Interviewer: The target is ribonuclease YqcG from Bacillota, possibly just one domain of it: MFKGTEGVSKPKPYSKNRPSYRKGQVDEVWENAKDTLTGKVYDPTGKEITWDKTKPRNGQWDMGHIPGEKYSEIHELYMDGTITKKEFLEWYKNSKNYRPELPSTNRGHKYE

The starting antibody Fv is: VH: DVKLVESGGGLVKLGGSLKLSCAASGFTFSSNWMSWVRQTPEKRLELVATINKDGDLKYHPDTMKGRFTISRDNAKNTLYLQMSSLKSEDTALYYCARMVRFMGVRAYYWGQGTTLTVSS VL: DVVMTQTPLSLPVSLGDPASISCRSSQSLLDSDGNTLLHWYLQKPGQSPKLLIYKVSTRASGVPDKFSGSGSGTDFTLKISRVEAEDQGVYFCSQSLQLSFTFGGGTKLEIK

Predicted starting complex, target first:
């Protein structure tokens, strides 16, 4: 009876509204991905990604996940109690868990 | 609550066969790699077998190849271990283990175990 | 296969004293992404193993801060700052660098 009432009438936490990225996180992911020899960023397929910061990032490149750690998979770990809310948010806001991908690569399951 | 419940252990004679089961609940079973890990009477932990999400990639250490076969039924949320040609060294507590990927790591979350005893 | 060597095998400790457990791997556990894939499990009496520390030093959910891990390369240490009765059990180090996960021989910690 006292299992809480919000679980039935509300969506699961962060199912529809993902957390915000940490301030500067997107730029960190980009900078961490720069090839030390060329200074260029490549997606996992080897194609170069360019970023025109005068335009919205959406459509230019995605915050791609490392293999086996898609948002839905890690969110399920939080929902089933395997990780805490704190651990889930730390994962989401950690630049090392992401790499730049072209939108076509990110949507194709090529590295799972 | 995440649960992994092993069953099917028991007393078996040398050279015999046995099939272990692991009922999974509280998580999306079909999205997880699974393993069998055993604990010997000396308390040593040994990987027995690993299987991917779809069951089309299976790994068995060389010492287990040909005798043990891991499998899964994703519709029933159940993991299996078929064992044959059992030896006394196979006497152990057999754990079902969920391989969780988080923060670039693969680590196990373990069931309660089921005991296999191989006797002469 | 990566051989994991754990010392001591038996560790009697007075209540309230610190404890230290050593683990050595036959090769480096550093992966290509800069993660060191060394983990610690605790098996309390009558229970299954539970993840205690992952990636050398990161505590799993619910693990008190009296547990700390350190090390690099092939040499790793688990420390417990003040041992209590509930800390009794067998501690295992483990590597997940290769799909052939391997474990140390275990350290049985007991209050003397």
């Amino acid at each position: 009876m006292f299992k809480g009432t919000e679980g039935v009438s509300k969506p699961k936490p962060y199912s529809k509204n993902r957390p915000s990225y940490r301030k500067g996180q997107v730029d960190e992911v980009w900078e961490n991905a720069k090839d030390t020899l060329t200074g260029k960023v490549y997606d996992p397929t080897g194609k170069e990604i360019t970023w025109d910061k005068t335009k919205p990032r959406n459509g230019q490149w995605d915050m791609g996940h490392i293999p086996g750690e898609k948002y839905s998979e890690i969110h399920e770990l939080y929902m089933d109690g395997t990780i805490t809310k704190k651990e889930f948010l730390e994962w989401y806001k950690n630049s090392k868990n992401y790499r730049p991908e072209l939108p076509s690569t990110n949507r194709g399951h090529k590295y799972e | 609550d995440v649960k992994l419940v092993e069953s099917g252990g028991g007393l078996v004679k040398l050279g015999g066969s046995l099939k272990l089961s692991c009922a999974a609940s509280g998580f999306t079973f079909s999205s997880n790699w699974m393993s069998w890990v055993r604990q010997t009477p000396e308390k040593r932990l040994e990987l027995v077998a690993t299987i991917n999400k779809d069951g089309d990639l299976k790994y068995h250490p060389d010492t287990m190849k040909g005798r043990f076969t891991i499998s899964r039924d994703n519709a029933k949320n159940t993991l299996y271990l078929q064992m044959s040609s059992l030896k006394s060294e196979d006497t152990a507590l057999y754990y079902c283990a969920r391989m969780v990927r988080f923060m670039g790591v693969r680590a196990y979350y373990w069931g309660q175990g089921t005991t296999l005893t191989v006797s002469s | 296969d990566v051989v994991m060597t754990q010392t001591p095998l038996s560790l009697p400790v007075s209540l309230g004293d610190p404890a230290s457990i050593s683990c050595r791997s036959s090769q480096s556990l550093l992966d290509s992404d800069g993660n060191t894939l060394l983990h610690w499990y605790l098996q309390k009496p009558g229970q299954s193993p539970k993840l205690l520390i992952y990636k050398v030093s990161t505590r799993a959910s619910g693990v008190p801060d009296k547990f700390s891990g350190s090390g690099s390369g092939t040499d790793f240490t688990l420390k417990i700052s003040r041992v209590e009765a509930e800390d009794q059990g067998v501690y295992f180090c483990s590597q997940s660098l290769q799909l052939s996960f391997t474990f140390g021989g275990g350290t049985k910690l007991e209050i003397k």

Designer: All structures and binding effects here come from computation, not measurement.

Interviewer: Numbering sequentially along the heavy chain (HC) and light chain (LC), what happens with tyrosine in place of HC Gly104 and arginine in place of LC Ser61?

Designer: The mutant ranks far below the starting design, our reference. HC Gly104 and LC Ser61 make backbone hydrogen bonds to target Glu69 and Glu87, respectively. Bulkier residues may crowd these close approaches, but the mutant has no reliable pose to show it.

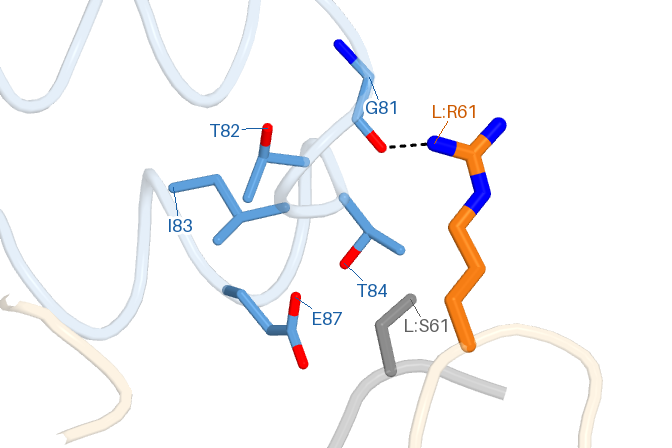
Arginine in place of LC Ser61 near target Thr84 and Glu87, with the old side chain gray, the new one orange and target residues blue. Each close-up shows one of several predicted models, with close polar atoms joined by dashes; the text follows the consensus of the predictions, so the two can differ.

Interviewer: And alanine in place of LC Val56?

Designer: It ranks about level, so the reference stays. Neither side chain at this CDR-L2 position keeps in contact with the target.

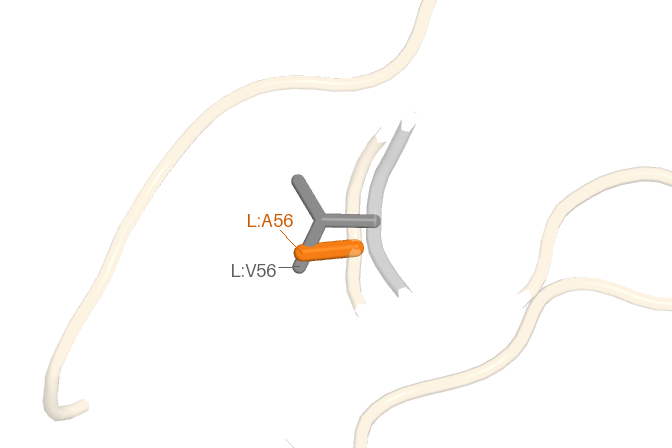
Alanine in place of LC Val56, with no target residue close enough to draw.

Interviewer: What about serine in place of HC Val100, with lysine in place of HC Arg101?

Designer: That ranks much lower. In the reference's CDR-H3, Val100 rests against target Leu77 and Thr82, and Arg101 against target Gly68. Small, polar serine may cover the leucine poorly, though the mutant's placement is uncertain and this pair alone cannot separate the effects.

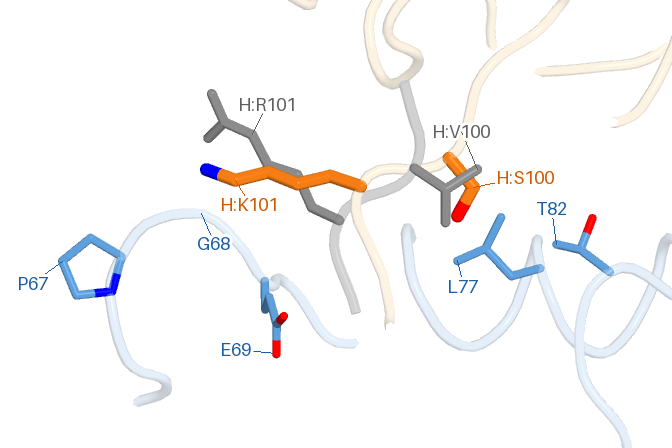
Serine in place of HC Val100 and lysine in place of HC Arg101, near target Gly68, Leu77 and Thr82.

Interviewer: Suppose we put lysine in place of HC Met103 and tyrosine in place of LC Ser61?

Designer: The ranking drops sharply, and no dependable pose emerges. HC Met103 lies against target Glu90 and Trp91, its backbone bonded to target Glu69. Lysine might bury a charge there, or tyrosine might crowd LC Ser61's approach to target Glu87.

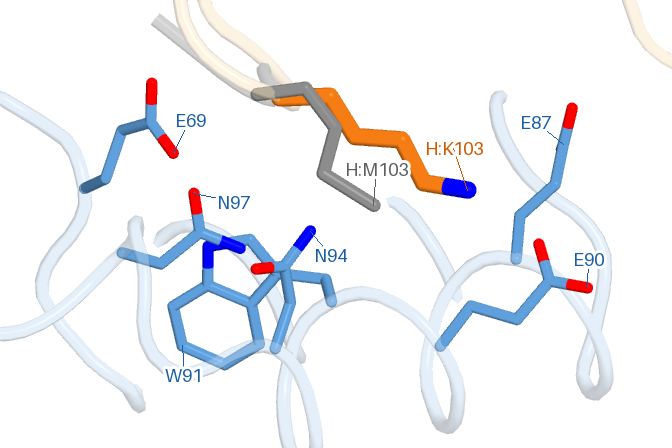
Lysine in place of HC Met103, overlaid on the reference pose near target Glu69, Glu90 and Trp91.

Interviewer: How does proline in place of HC Leu57 fare?

Designer: It ranks higher and becomes the reference. Neither residue has a lasting target contact, so contacts do not explain the gain. Proline restricts the backbone and might steady CDR-H2, where HC Lys53 pairs with target Glu73.

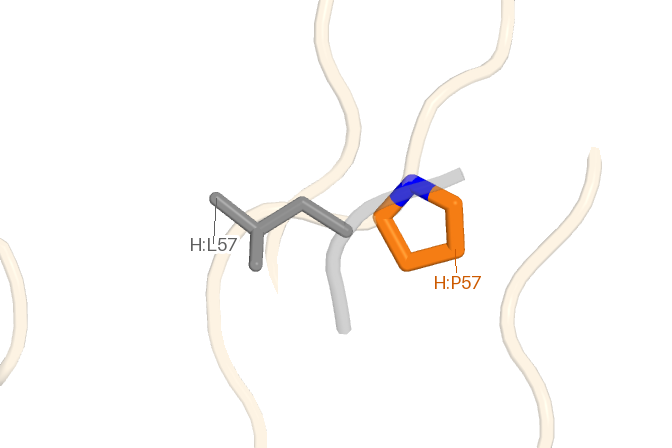
Proline in place of HC Leu57, with no target residue within drawing range.

Interviewer: What does lysine in place of HC Arg101 do alone?

Designer: The ranking is essentially unchanged, and we keep arginine. Where arginine touches target Gly68, lysine hydrogen-bonds to the backbone of target Pro67 and leans on Glu69. Either long, positive side chain seems acceptable, which points to serine at HC 100 as the likelier problem in the earlier pair.

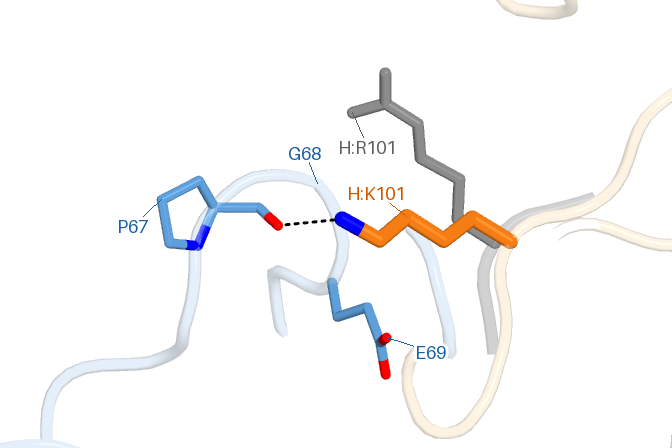
Lysine in place of HC Arg101, beside target Pro67, Gly68 and Glu69.

Interviewer: Take asparagine in place of HC Arg98, plus aspartate in place of LC Ser61.

Designer: This mutant ranks far lower and cannot be placed with confidence. HC Arg98 forms a salt bridge with target Asp80 and a hydrogen bond with Thr82, and asparagine lacks its charge and reach. LC Ser61 only grazes target Thr84 and Glu87 in this reference, but aspartate could repel that glutamate.

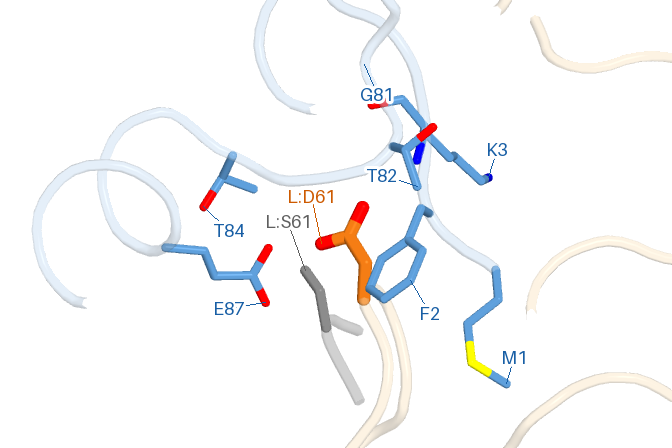
Aspartate in place of LC Ser61, overlaid on the reference pose near target Thr84 and Glu87.

Interviewer: And leucine in place of HC Phe27, with arginine in place of LC Ala60?

Designer: Together they rank higher, making a new reference. LC Ala60 has no stable contact, whereas arginine reaches target Glu87 for a salt bridge and hydrogen-bonds to the backbone of target Thr82. Its neighbor LC Ser61 gains a hydrogen bond to target Thr84. In CDR-H1, leucine only brushes target Asp80, which phenylalanine lies against. The added charge pair is a plausible explanation, but neither substitution is tested alone.

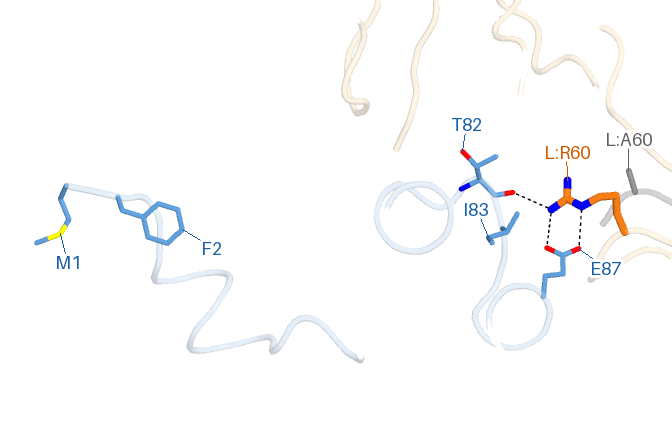
Arginine in place of LC Ala60, near target Thr82, Ile83 and Glu87.

Interviewer: What comes of phenylalanine in place of HC Gly26 and asparagine in place of HC Met99?

Designer: The ranking rises, and both carry forward into the reference. HC 26 just skims target Asp80 either way, and HC 99 makes no regular contact. Nearby, HC Thr28 settles against target Glu76, and HC Arg98 gains packing on target Thr82 as HC Val100 loses it. The loops may shift subtly, but the contacts give no clear cause.

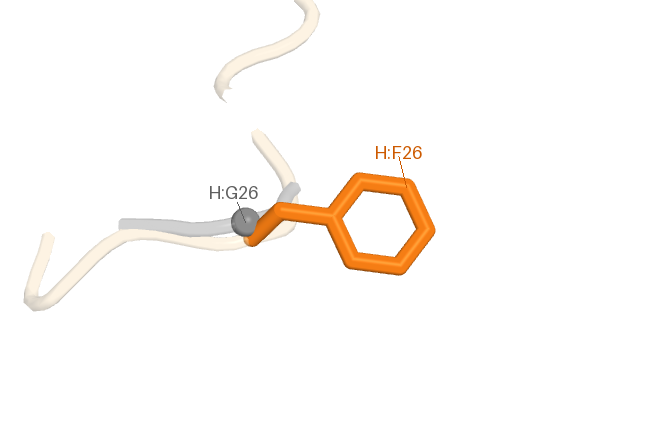
Phenylalanine in place of HC Gly26, with no target residue near enough to show.

Interviewer: How about valine in place of HC Phe102 and histidine in place of HC Met103?

Designer: They rank much lower, with no trustworthy pose. HC Phe102 sits among target Ile74, Leu77, Ile83, Glu87 and Trp91, a largely hydrophobic patch that valine is probably too small to fill. Histidine also replaces the flexible methionine against that tryptophan with a polar ring, so either could be responsible.

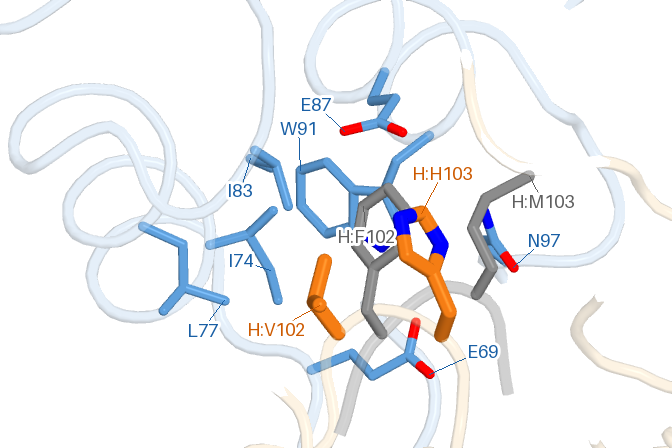
Valine in place of HC Phe102 and histidine in place of HC Met103, near target Ile74, Leu77, Ile83 and Trp91.

Interviewer: Consider asparagine in place of HC Arg101 and tyrosine in place of HC Met103.

Designer: The pair ranks far below the reference. By now HC Arg101 has a salt bridge to target Glu69 and a hydrogen bond to the Pro67 backbone. Asparagine loses both, touching only Gly68. Tyrosine keeps methionine's contacts with target Glu69 and Trp91 and adds hydrogen bonds to Asn94 and Asn97, but HC Gly104 loses its backbone bond to Glu69. The new bonds apparently do not make up for a looser hold on that glutamate.

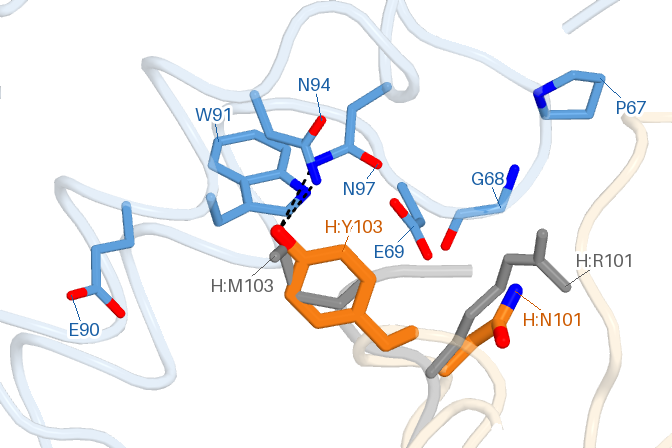
Asparagine in place of HC Arg101 and tyrosine in place of HC Met103, near target Glu69, Trp91, Asn94 and Asn97.

Interviewer: What if tyrosine in place of HC Met103 comes with valine in place of LC Arg60?

Designer: Again the mutant ranks much lower, and its pose is unresolved. Valine cannot supply arginine's salt bridge to target Glu87 or its hydrogen bond to Thr82. Tyrosine may also suit the space by target Trp91 less well than methionine, though it is never tested alone.

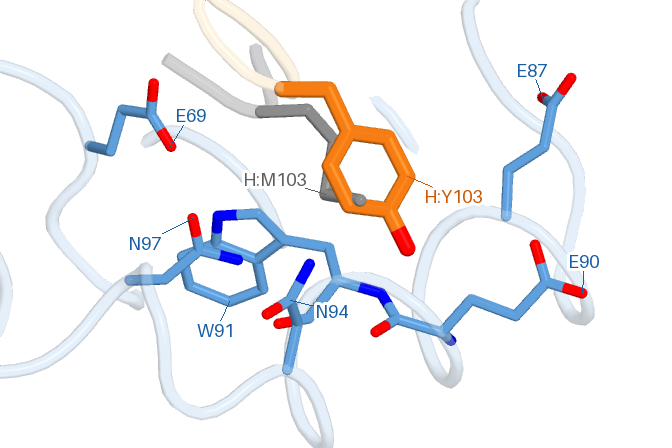
Tyrosine in place of HC Met103, near target Glu69, Trp91 and Asn97.

Interviewer: And tryptophan in place of HC Phe102, by itself?

Designer: It ranks far lower. Tryptophan touches the same target residues as phenylalanine, but elsewhere packing is lost between HC Thr28 and target Glu76, HC Arg98 and target Thr82, and HC Arg101 and target Gly68. New contacts appear, including LC Gly34 with target Lys96. I infer that the larger ring nudges the antibody out of its preferred fit.

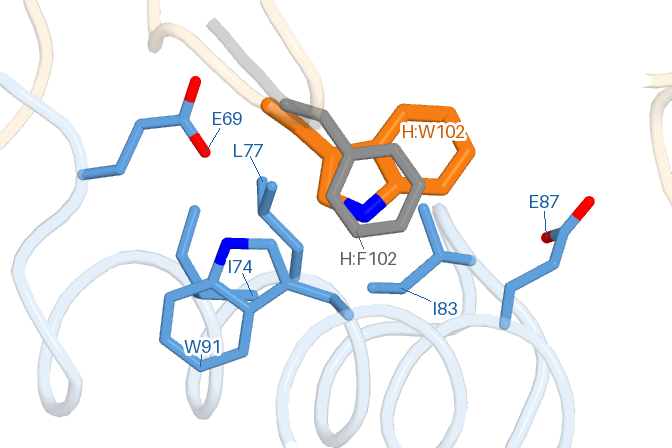
Tryptophan in place of HC Phe102, among target Ile74, Leu77, Ile83, Glu87 and Trp91.

Interviewer: Where does asparagine in place of HC Tyr109, with tyrosine in place of LC Arg60, land?

Designer: Far lower in the ranking. HC Tyr109 lies against target Thr82, which asparagine scarcely reaches. At LC 60, tyrosine hydrogen-bonds to target Glu87 but gives up the salt bridge and the bond to the Thr82 backbone. Both substitutions thin the contacts around that threonine, so they may share the cost.

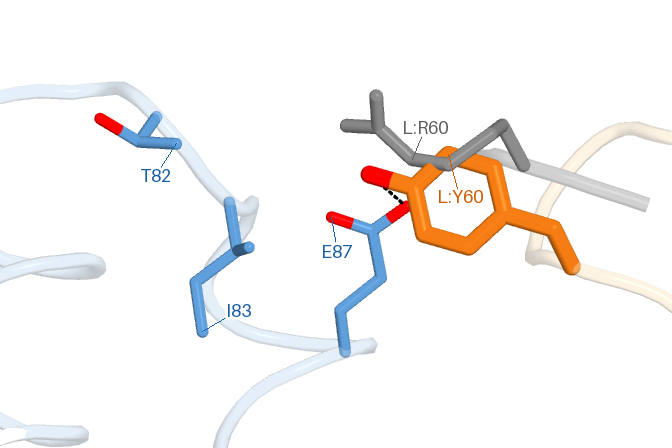
Tyrosine in place of LC Arg60, beside target Thr82, Ile83 and Glu87.

Interviewer: What about just threonine in place of HC Arg98?

Designer: That alone ranks far lower and leaves no credible pose. Short, neutral threonine cannot reproduce the salt bridge to target Asp80 and probably falls short of Thr82. With the asparagine mutant, this suggests the position needs length and positive charge.

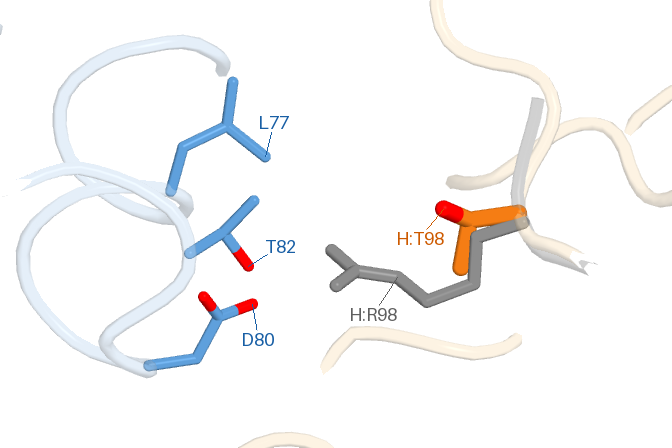
Threonine in place of HC Arg98, overlaid on the reference pose near target Leu77, Asp80 and Thr82.

Interviewer: And glutamine in place of HC Thr28, with leucine in place of HC Arg101?

Designer: This one ranks lower, though less drastically. Glutamine still touches target Glu76 but lacks threonine's hydrogen bond to it. Leucine stays against target Gly68 and Glu69, without arginine's salt bridge or its bond to the Pro67 backbone. Packing alone seems an incomplete replacement for these polar interactions.

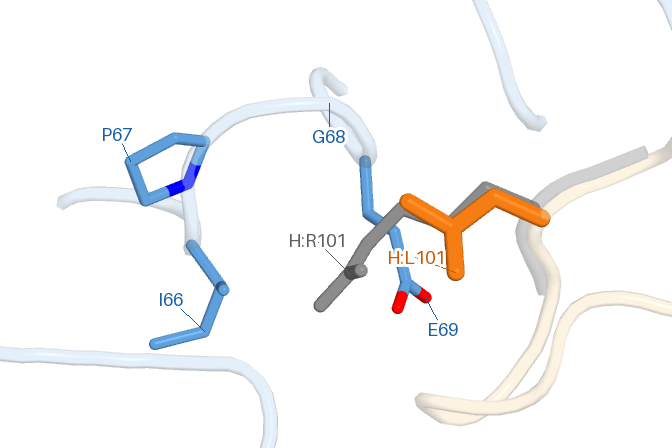
Leucine in place of HC Arg101, beside target Pro67, Gly68 and Glu69.

Interviewer: Which design is best overall?

Designer: The current reference, which ranks far higher than the start and has a confidently predicted interface. It carries HC Phe26, Leu27, Pro57 and Asn99, plus LC Arg60: VH: DVKLVESGGGLVKLGGSLKLSCAASFLTFSSNWMSWVRQTPEKRLELVATINKDGDPKYHPDTMKGRFTISRDNAKNTLYLQMSSLKSEDTALYYCARNVRFMGVRAYYWGQGTTLTVSS VL: DVVMTQTPLSLPVSLGDPASISCRSSQSLLDSDGNTLLHWYLQKPGQSPKLLIYKVSTRRSGVPDKFSGSGSGTDFTLKISRVEAEDQGVYFCSQSLQLSFTFGGGTKLEIK

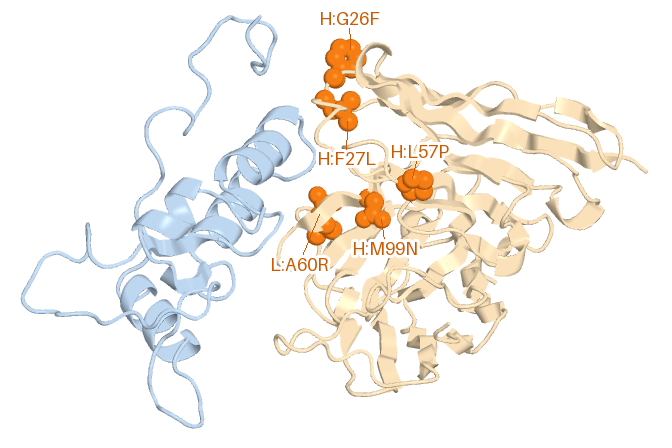
The whole final complex, with the target pale blue, the binder pale orange and side chains that differ from the start as orange spheres.

Interviewer: What does this target want from a binder?

Designer: The predictions favor a snug hydrophobic center bordered by positive charges. HC Phe102 fits the patch around target Ile74, Leu77, Ile83 and Trp91, flanked by HC Val100 and Met103. Around it, HC Arg98 pairs with target Asp80, LC Arg60 with Glu87, HC Lys53 with Glu73, and HC Arg101, where lysine is also tolerated, with Glu69. HC Thr28 hydrogen-bonds to target Glu76, and HC Tyr109 covers target Thr82.

They disfavor enlarging HC Phe102 or shortening and neutralizing HC Arg98. With less certainty, because the substitutions come in pairs, they also favor keeping HC Gly104 and LC Ser61 small, the hydrophobic center intact, and the charges at HC 101 and LC 60.